The surface this antibody covers is mostly helical, a patch of hydrophobic side chains mixed with charged and polar ones. It belongs to stage II sporulation protein AA, the anti-sigma F factor antagonist, from Clostridiaceae.

Here is the target: MNYIIQEKQLTFYLAQNPTATNVNTFLQYMYQVLDSKELINEVIIDFDEVQYVDSTGITFLIGLYRHLARGDRKMRITNAKKEIMDLFEIVNLTELFQVNK

And here is our starting antibody Fv: VH: EVQLQESGPSLVKPSQTLSLTCSVTGDPTTSRLWSWIRKFPGNKLEYMGYILSSGRTYYHPSLKSRISITRDTSKNQYYLQLNSVTTEDTATYYCARGLPEYWGQGTSVTVSS VL: DIVLTQSPATLSVTPGDSVSLSCRASQSVNILLHWYQQKSHESPRLLIKYMSILESGIPSRFSGSGSGTDFTLSINSVETEDFGMYFCQQASIGQFTFGGGTKLEIK

Numbering runs sequentially along each chain. Binder residues carry a heavy-chain or light-chain label, and the rest are the target's. Every structure and every shift in binding I describe is computed, not measured. In each round, a script changes the best design so far, the parent sequence.

## Round 1

We begin with heavy-chain R32->H and light-chain A91->G. The arginine forms a salt bridge with target E95, and the alanine grazes V91. Note that the pair is expected to strengthen the complex, so both changes carry forward. The histidine hydrogen-bonds to E95, and the glycine still grazes V91. Apparently this salt bridge is dispensable, though the contacts don't explain the gain.

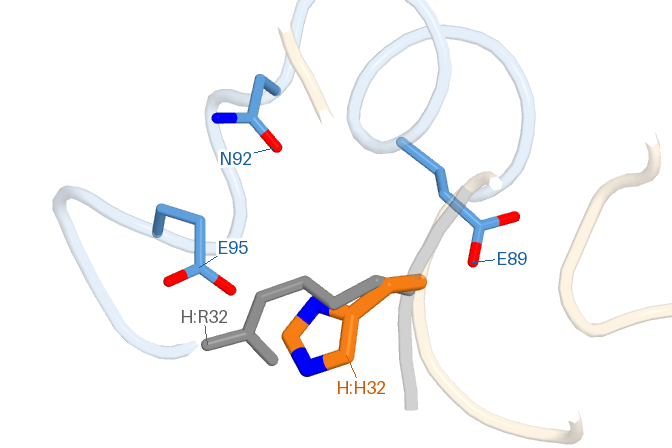
Heavy-chain R32->H near target E89, N92 and E95, with the old side chain gray, the new one orange and target residues blue. Each close-up shows one of several predicted models, with close polar atoms joined by dashes; the text goes by what most predictions agree on, which may be fewer bonds.

## Round 2

Next come heavy-chain L33->K and light-chain S52->D. The leucine rests against target I90, and the serine hydrogen-bonds to R66. If I had to sum up the prediction in a word, it'd be better, and we keep both. The lysine hydrogen-bonds to N92 and the I90 backbone, while the aspartate forms a salt bridge with R66. Either polar match could be helping.

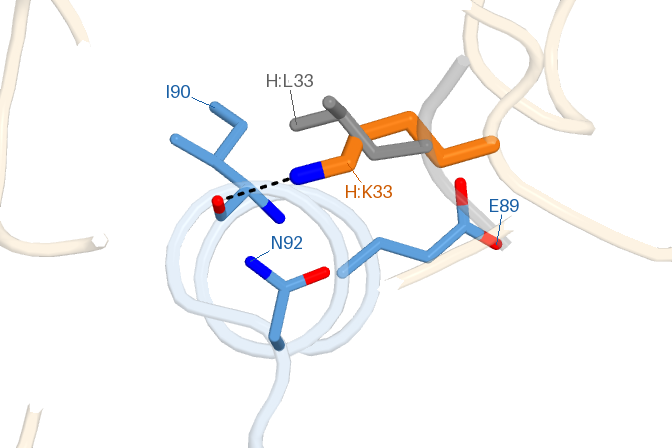
Heavy-chain L33->K beside target E89, I90 and N92.

## Round 3

Now take heavy-chain L52->N and S54->Y. The leucine lies against target D86 and I90, and the serine hydrogen-bonds to D86. In this variant, the binder's predicted hold is far weaker. No reliable pose emerges, so lost hydrophobic contact and crowding by tyrosine are only guesses.

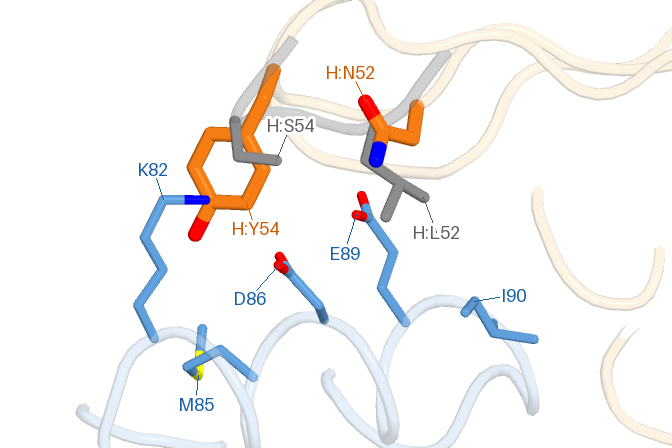
Heavy-chain L52->N and S54->Y near target D86, E89 and I90.

## Round 4

Heavy-chain K33->Q and S54->R replace the lysine bonded to target I90 and N92 and the serine bonded to D86. Predicted engagement of the target wanes. The glutamine bonds to the E89 and I90 backbones but misses N92. The arginine pairs with D86 while pressing against the positive K82. The missing bond or that repulsion may be the cost.

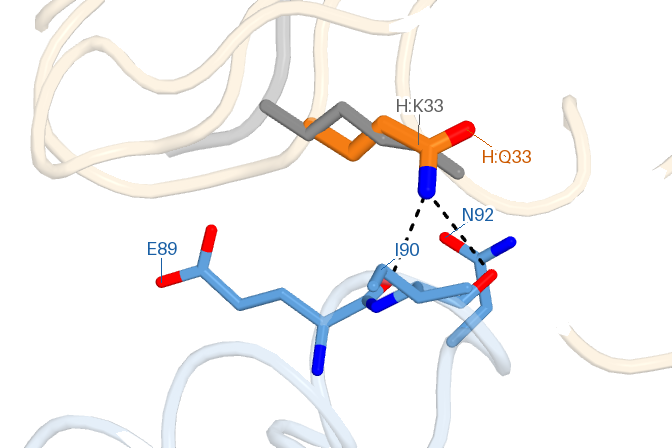
Heavy-chain K33->Q beside target E89, I90 and N92.

## Round 5

We turn to light-chain Y50->G and F96->I. The tyrosine bonds to the target's N92 backbone and contacts N92, L93 and L96, while the phenylalanine touches I90. The pair is expected to weaken the complex greatly. Glycine only brushes R66, and isoleucine finds no lasting contact. Removing both rings probably leaves hydrophobic surface uncovered.

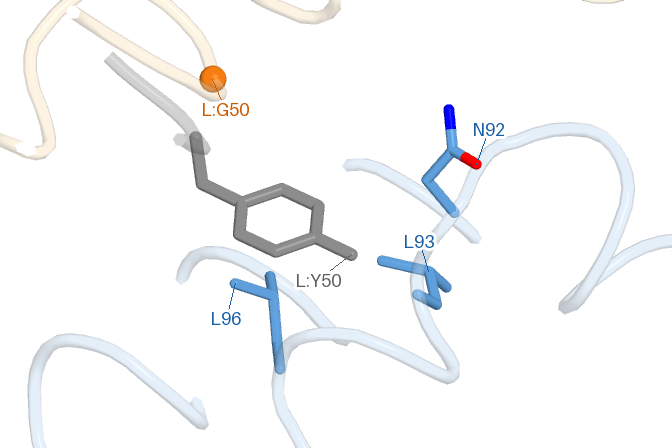
Light-chain Y50->G near target N92, L93 and L96.

## Round 6

Heavy-chain L99->Y comes with light-chain I31->M. The leucine contacts target N92, and the isoleucine contacts I62 and R66. In a word, the prediction is neutral, so the parent sequence stays. Tyrosine adds hydrogen bonds to N92, and methionine also reaches T59. Losses elsewhere, including the bond from light-chain N30 to target T59, may offset these gains.

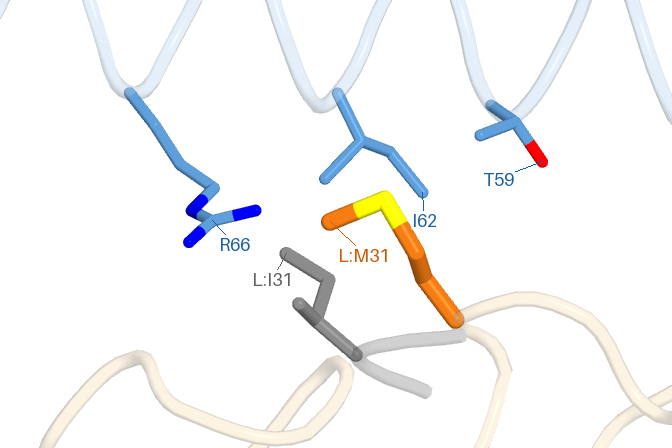
Light-chain I31->M beside target T59, I62 and R66.

## Round 7

Heavy-chain S54->R returns, now with heavy-chain Y58->G. The serine bonds to target D86, and the tyrosine leans on I90. Here the modelled hold is stronger, and both changes join the parent sequence. Arginine forms a salt bridge with D86 and lies against K82 despite their like charges, while glycine gives up I90. Either change could be responsible, but the result suggests glutamine is the likelier problem in round 4.

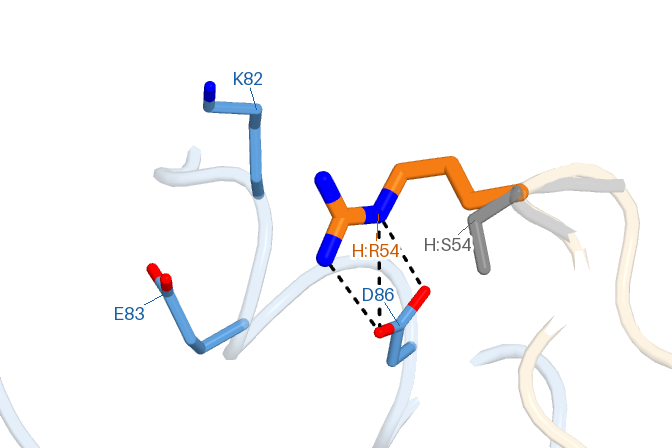
Heavy-chain S54->R near target K82, E83 and D86.

## Round 8

Consider heavy-chain T57->L and light-chain M51->A. The threonine has no lasting target contact, and the methionine just brushes R66. Computed engagement persists about unchanged, and neither is kept. Neither new side chain settles on the target, which suggests both positions are peripheral.

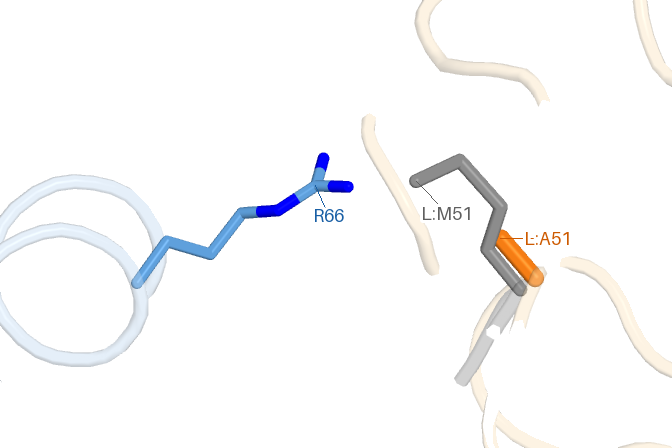
Light-chain M51->A near target R66.

## Round 9

Heavy-chain S53->N and light-chain Y50->W replace a serine bonded to target E89 and the tyrosine over N92, L93 and L96. Note that a weaker complex is expected. Asparagine preserves the E89 bonds. Tryptophan keeps the packing and adds I62, but loses the bond to the N92 backbone. Either larger side chain may fit less comfortably.

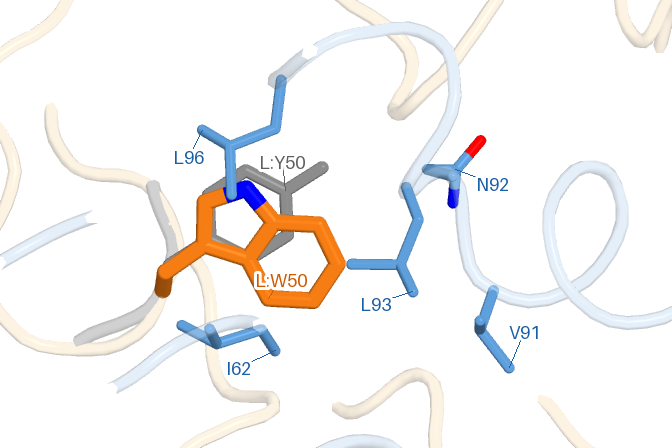
Light-chain Y50->W near target I62, N92, L93 and L96, with the old binder laid onto the new pose.

## Round 10

Light-chain Y50->V and F96->M again replace the rings over target N92, L93, L96 and I90. My one word for this prediction is neutral, and the parent sequence stands. Valine merely skims R66, and methionine skims I90 and N92. New contacts from light-chain I93 to target D54 and L87 may compensate, so the rings appear replaceable.

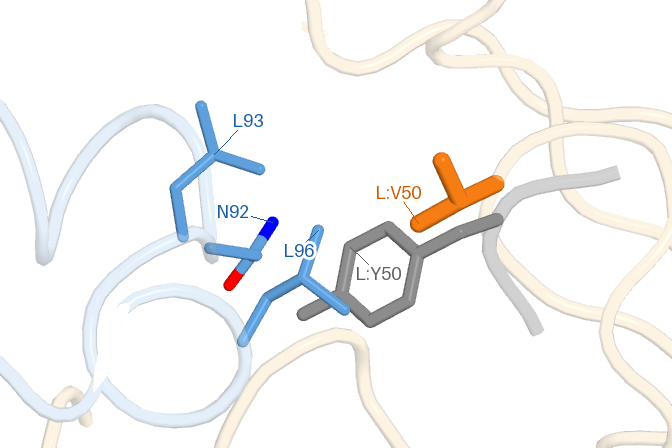
Light-chain Y50->V near target N92, L93 and L96.

## Round 11

Now we have heavy-chain P28->L and R56->G. The proline makes no regular target contact, and the arginine grazes D86 and I90. The predicted hold is essentially unchanged, so neither carries forward. Neither replacement engages the target, and there is probably little to lose here.

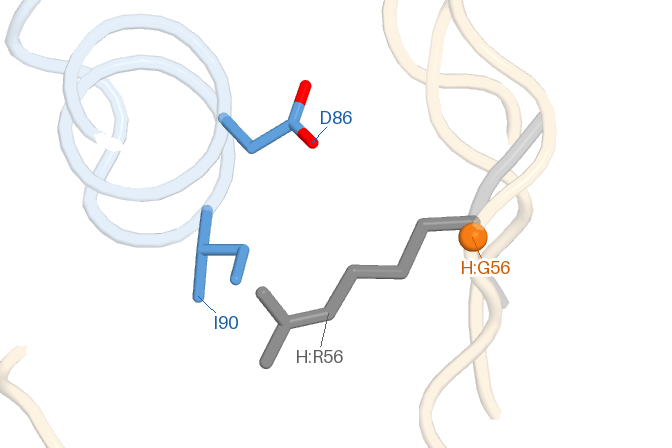
Heavy-chain R56->G near target D86 and I90.

## Round 12

Heavy-chain K33->Y and R56->E replace the lysine bonded to target I90 and N92 and that same grazing arginine. Modelled engagement falls sharply. Tyrosine rests on E89 without the lysine's hydrogen bonds, and glutamate puts negative charge beside D86. Lost bonds and repulsion plausibly add up.

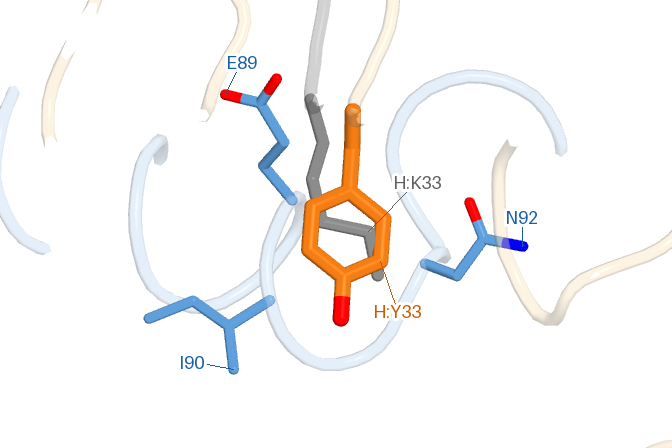
Heavy-chain K33->Y beside target E89, I90 and N92.

## Round 13

Heavy-chain L99->G and light-chain I31->V shorten the leucine on target N92 and the isoleucine on I62 and R66. This is expected to leave the complex much as it is, and we keep the parent sequence. Glycine bonds to N92 through its backbone, and valine retains I62, which may be enough.

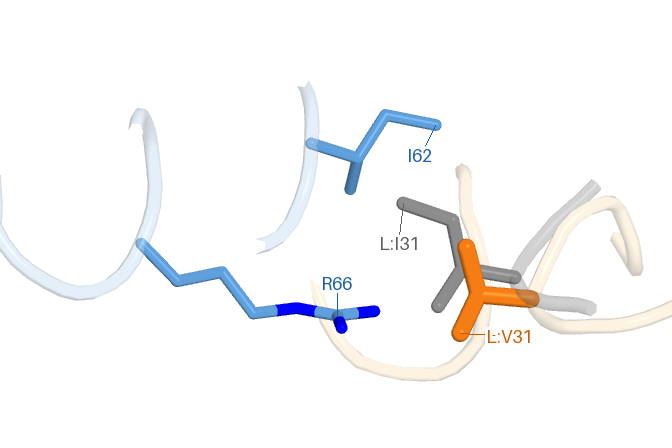
Light-chain I31->V near target I62 and R66, with the old binder laid onto the new pose.

## Round 14

Light-chain Y50->G and F96->L revisit the tyrosine on target N92, L93 and L96 and the phenylalanine on I90. The prediction, in a word, is worse. Glycine hardly reaches R66, and leucine hardly reaches I90. Since the valine variant also loses the ring contacts, glycine's flexibility or lack of bulk may matter, though the partner changes differ too.

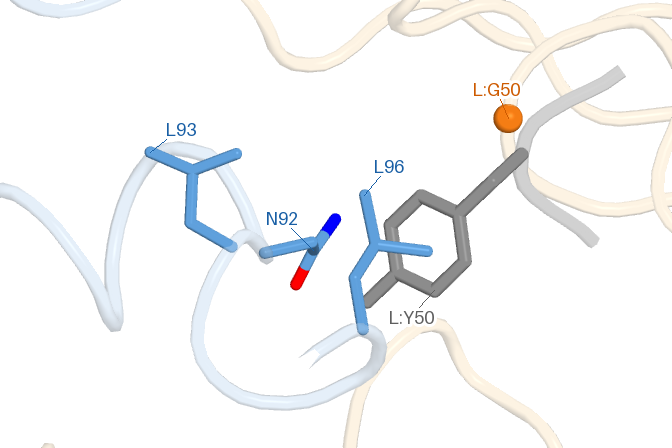
Light-chain Y50->G near target N92, L93 and L96.

## Round 15

Next are light-chain G91->P and I93->Q. The glycine brushes target I90 and V91, and the isoleucine contacts S55 and V91. The computed hold stays about the same, and neither is adopted. Proline settles against V91 and N92 while glutamine only skims V91, so gain and loss may cancel.

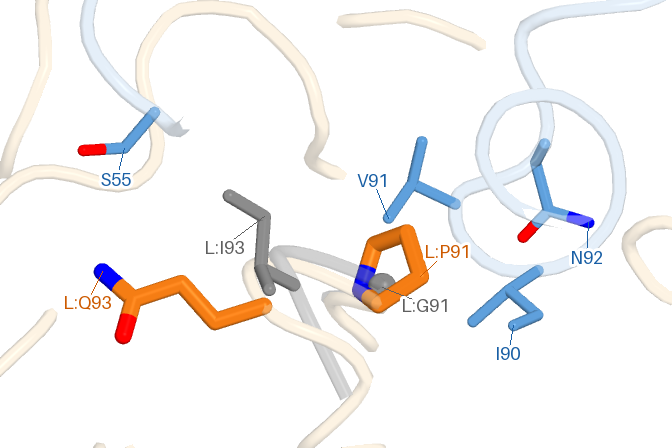
Light-chain G91->P and I93->Q near target S55, I90, V91 and N92.

## Round 16

Heavy-chain R54->S comes with light-chain F96->K. The arginine meets target K82 and D86, and the phenylalanine meets I90. Predicted engagement holds roughly steady, leaving the parent sequence in place. Serine hydrogen-bonds to D86, and lysine both touches I90 and bonds to its backbone. Heavy-chain R56 takes over the salt bridge to target D86, perhaps cushioning the swap.

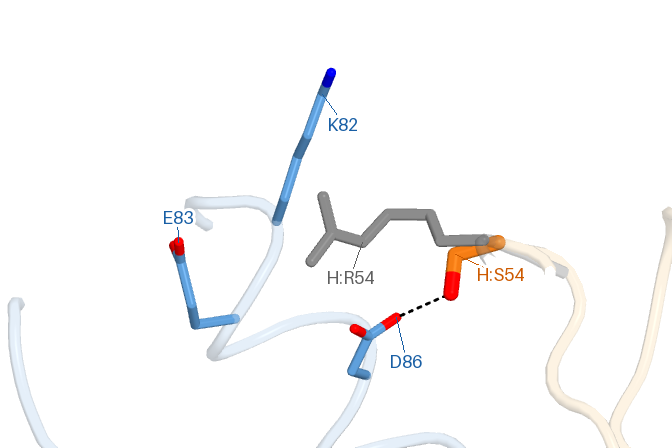
Heavy-chain R54->S near target K82, E83 and D86.

## Round 17

Heavy-chain L52->K and R54->K replace the leucine across target D86, E89 and I90 and the arginine paired with D86. Note that a far weaker complex is expected. There is no trustworthy pose to inspect. As in round 3, I suspect the loss of leucine, but both rounds also alter heavy-chain position 54.

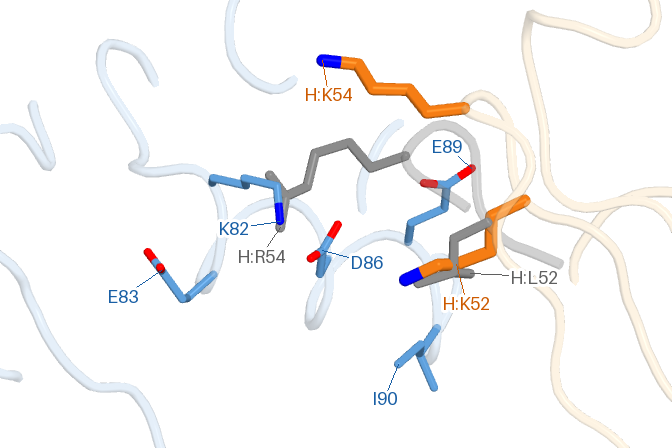
Heavy-chain L52->K and R54->K near target K82, D86, E89 and I90.

## Round 18

Take heavy-chain Y50->I and R54->D. This tyrosine contacts target I90, and the arginine meets K82 and D86. Summing up this prediction takes two words: far worse. Isoleucine loses I90, and aspartate pairs with K82 but sits near the negative D86. Lost packing and repulsion probably outweigh the new salt bridge.

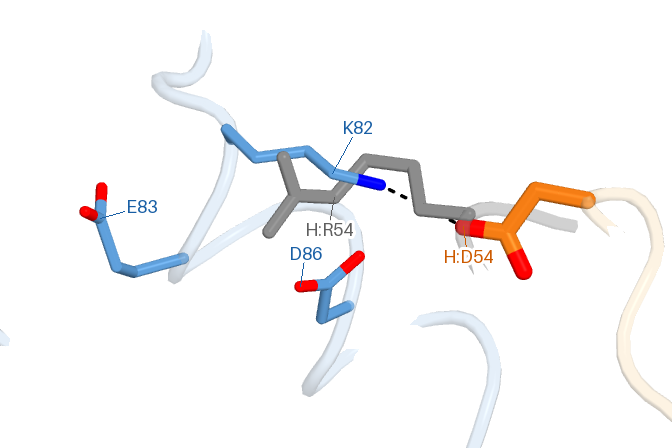
Heavy-chain R54->D near target K82, E83 and D86.

## What the predictions favor

The best design comes from round 7 and is predicted to bind far better than the start. It carries heavy-chain R32->H, L33->K, S54->R and Y58->G, with light-chain S52->D and A91->G.

Here is its sequence: VH: EVQLQESGPSLVKPSQTLSLTCSVTGDPTTSHKWSWIRKFPGNKLEYMGYILSRGRTGYHPSLKSRISITRDTSKNQYYLQLNSVTTEDTATYYCARGLPEYWGQGTSVTVSS VL: DIVLTQSPATLSVTPGDSVSLSCRASQSVNILLHWYQQKSHESPRLLIKYMDILESGIPSRFSGSGSGTDFTLSINSVETEDFGMYFCQQGSIGQFTFGGGTKLEIK

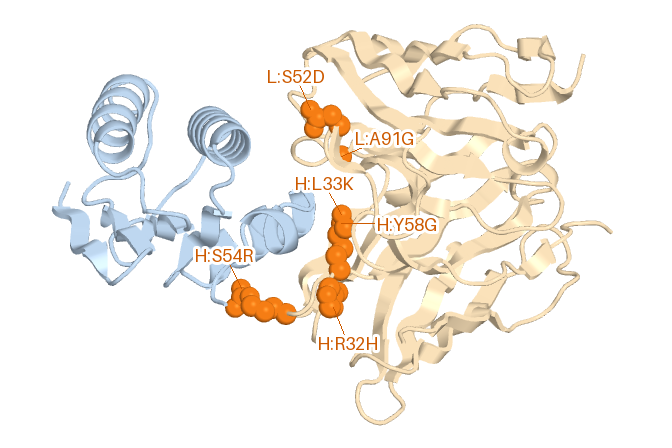
The whole final complex, with the target pale blue, the binder pale orange and side chains that differ from the start as orange spheres.

The changes all come in pairs, so my advice on single positions is inference. The predictions favor hydrophobic cover for target I90, especially from heavy-chain Y50 and L52. Around it they favor polar partners: heavy-chain K33 for target N92 and the I90 backbone, heavy-chain S53 for target E89, and light-chain D52 for target R66. At heavy-chain position 54, either arginine or serine can serve target D86.

Light-chain Y50 covers target N92, L93 and L96, although valine is tolerated there alongside light-chain M96. Heavy-chain position 99 and light-chain position 31 accept both larger and smaller residues.

Designs are predicted to fare worse with glycine or tryptophan at light-chain position 50, or with acidic side chains facing target D86. The same goes for every tested design that gives up heavy-chain K33, Y50 or L52.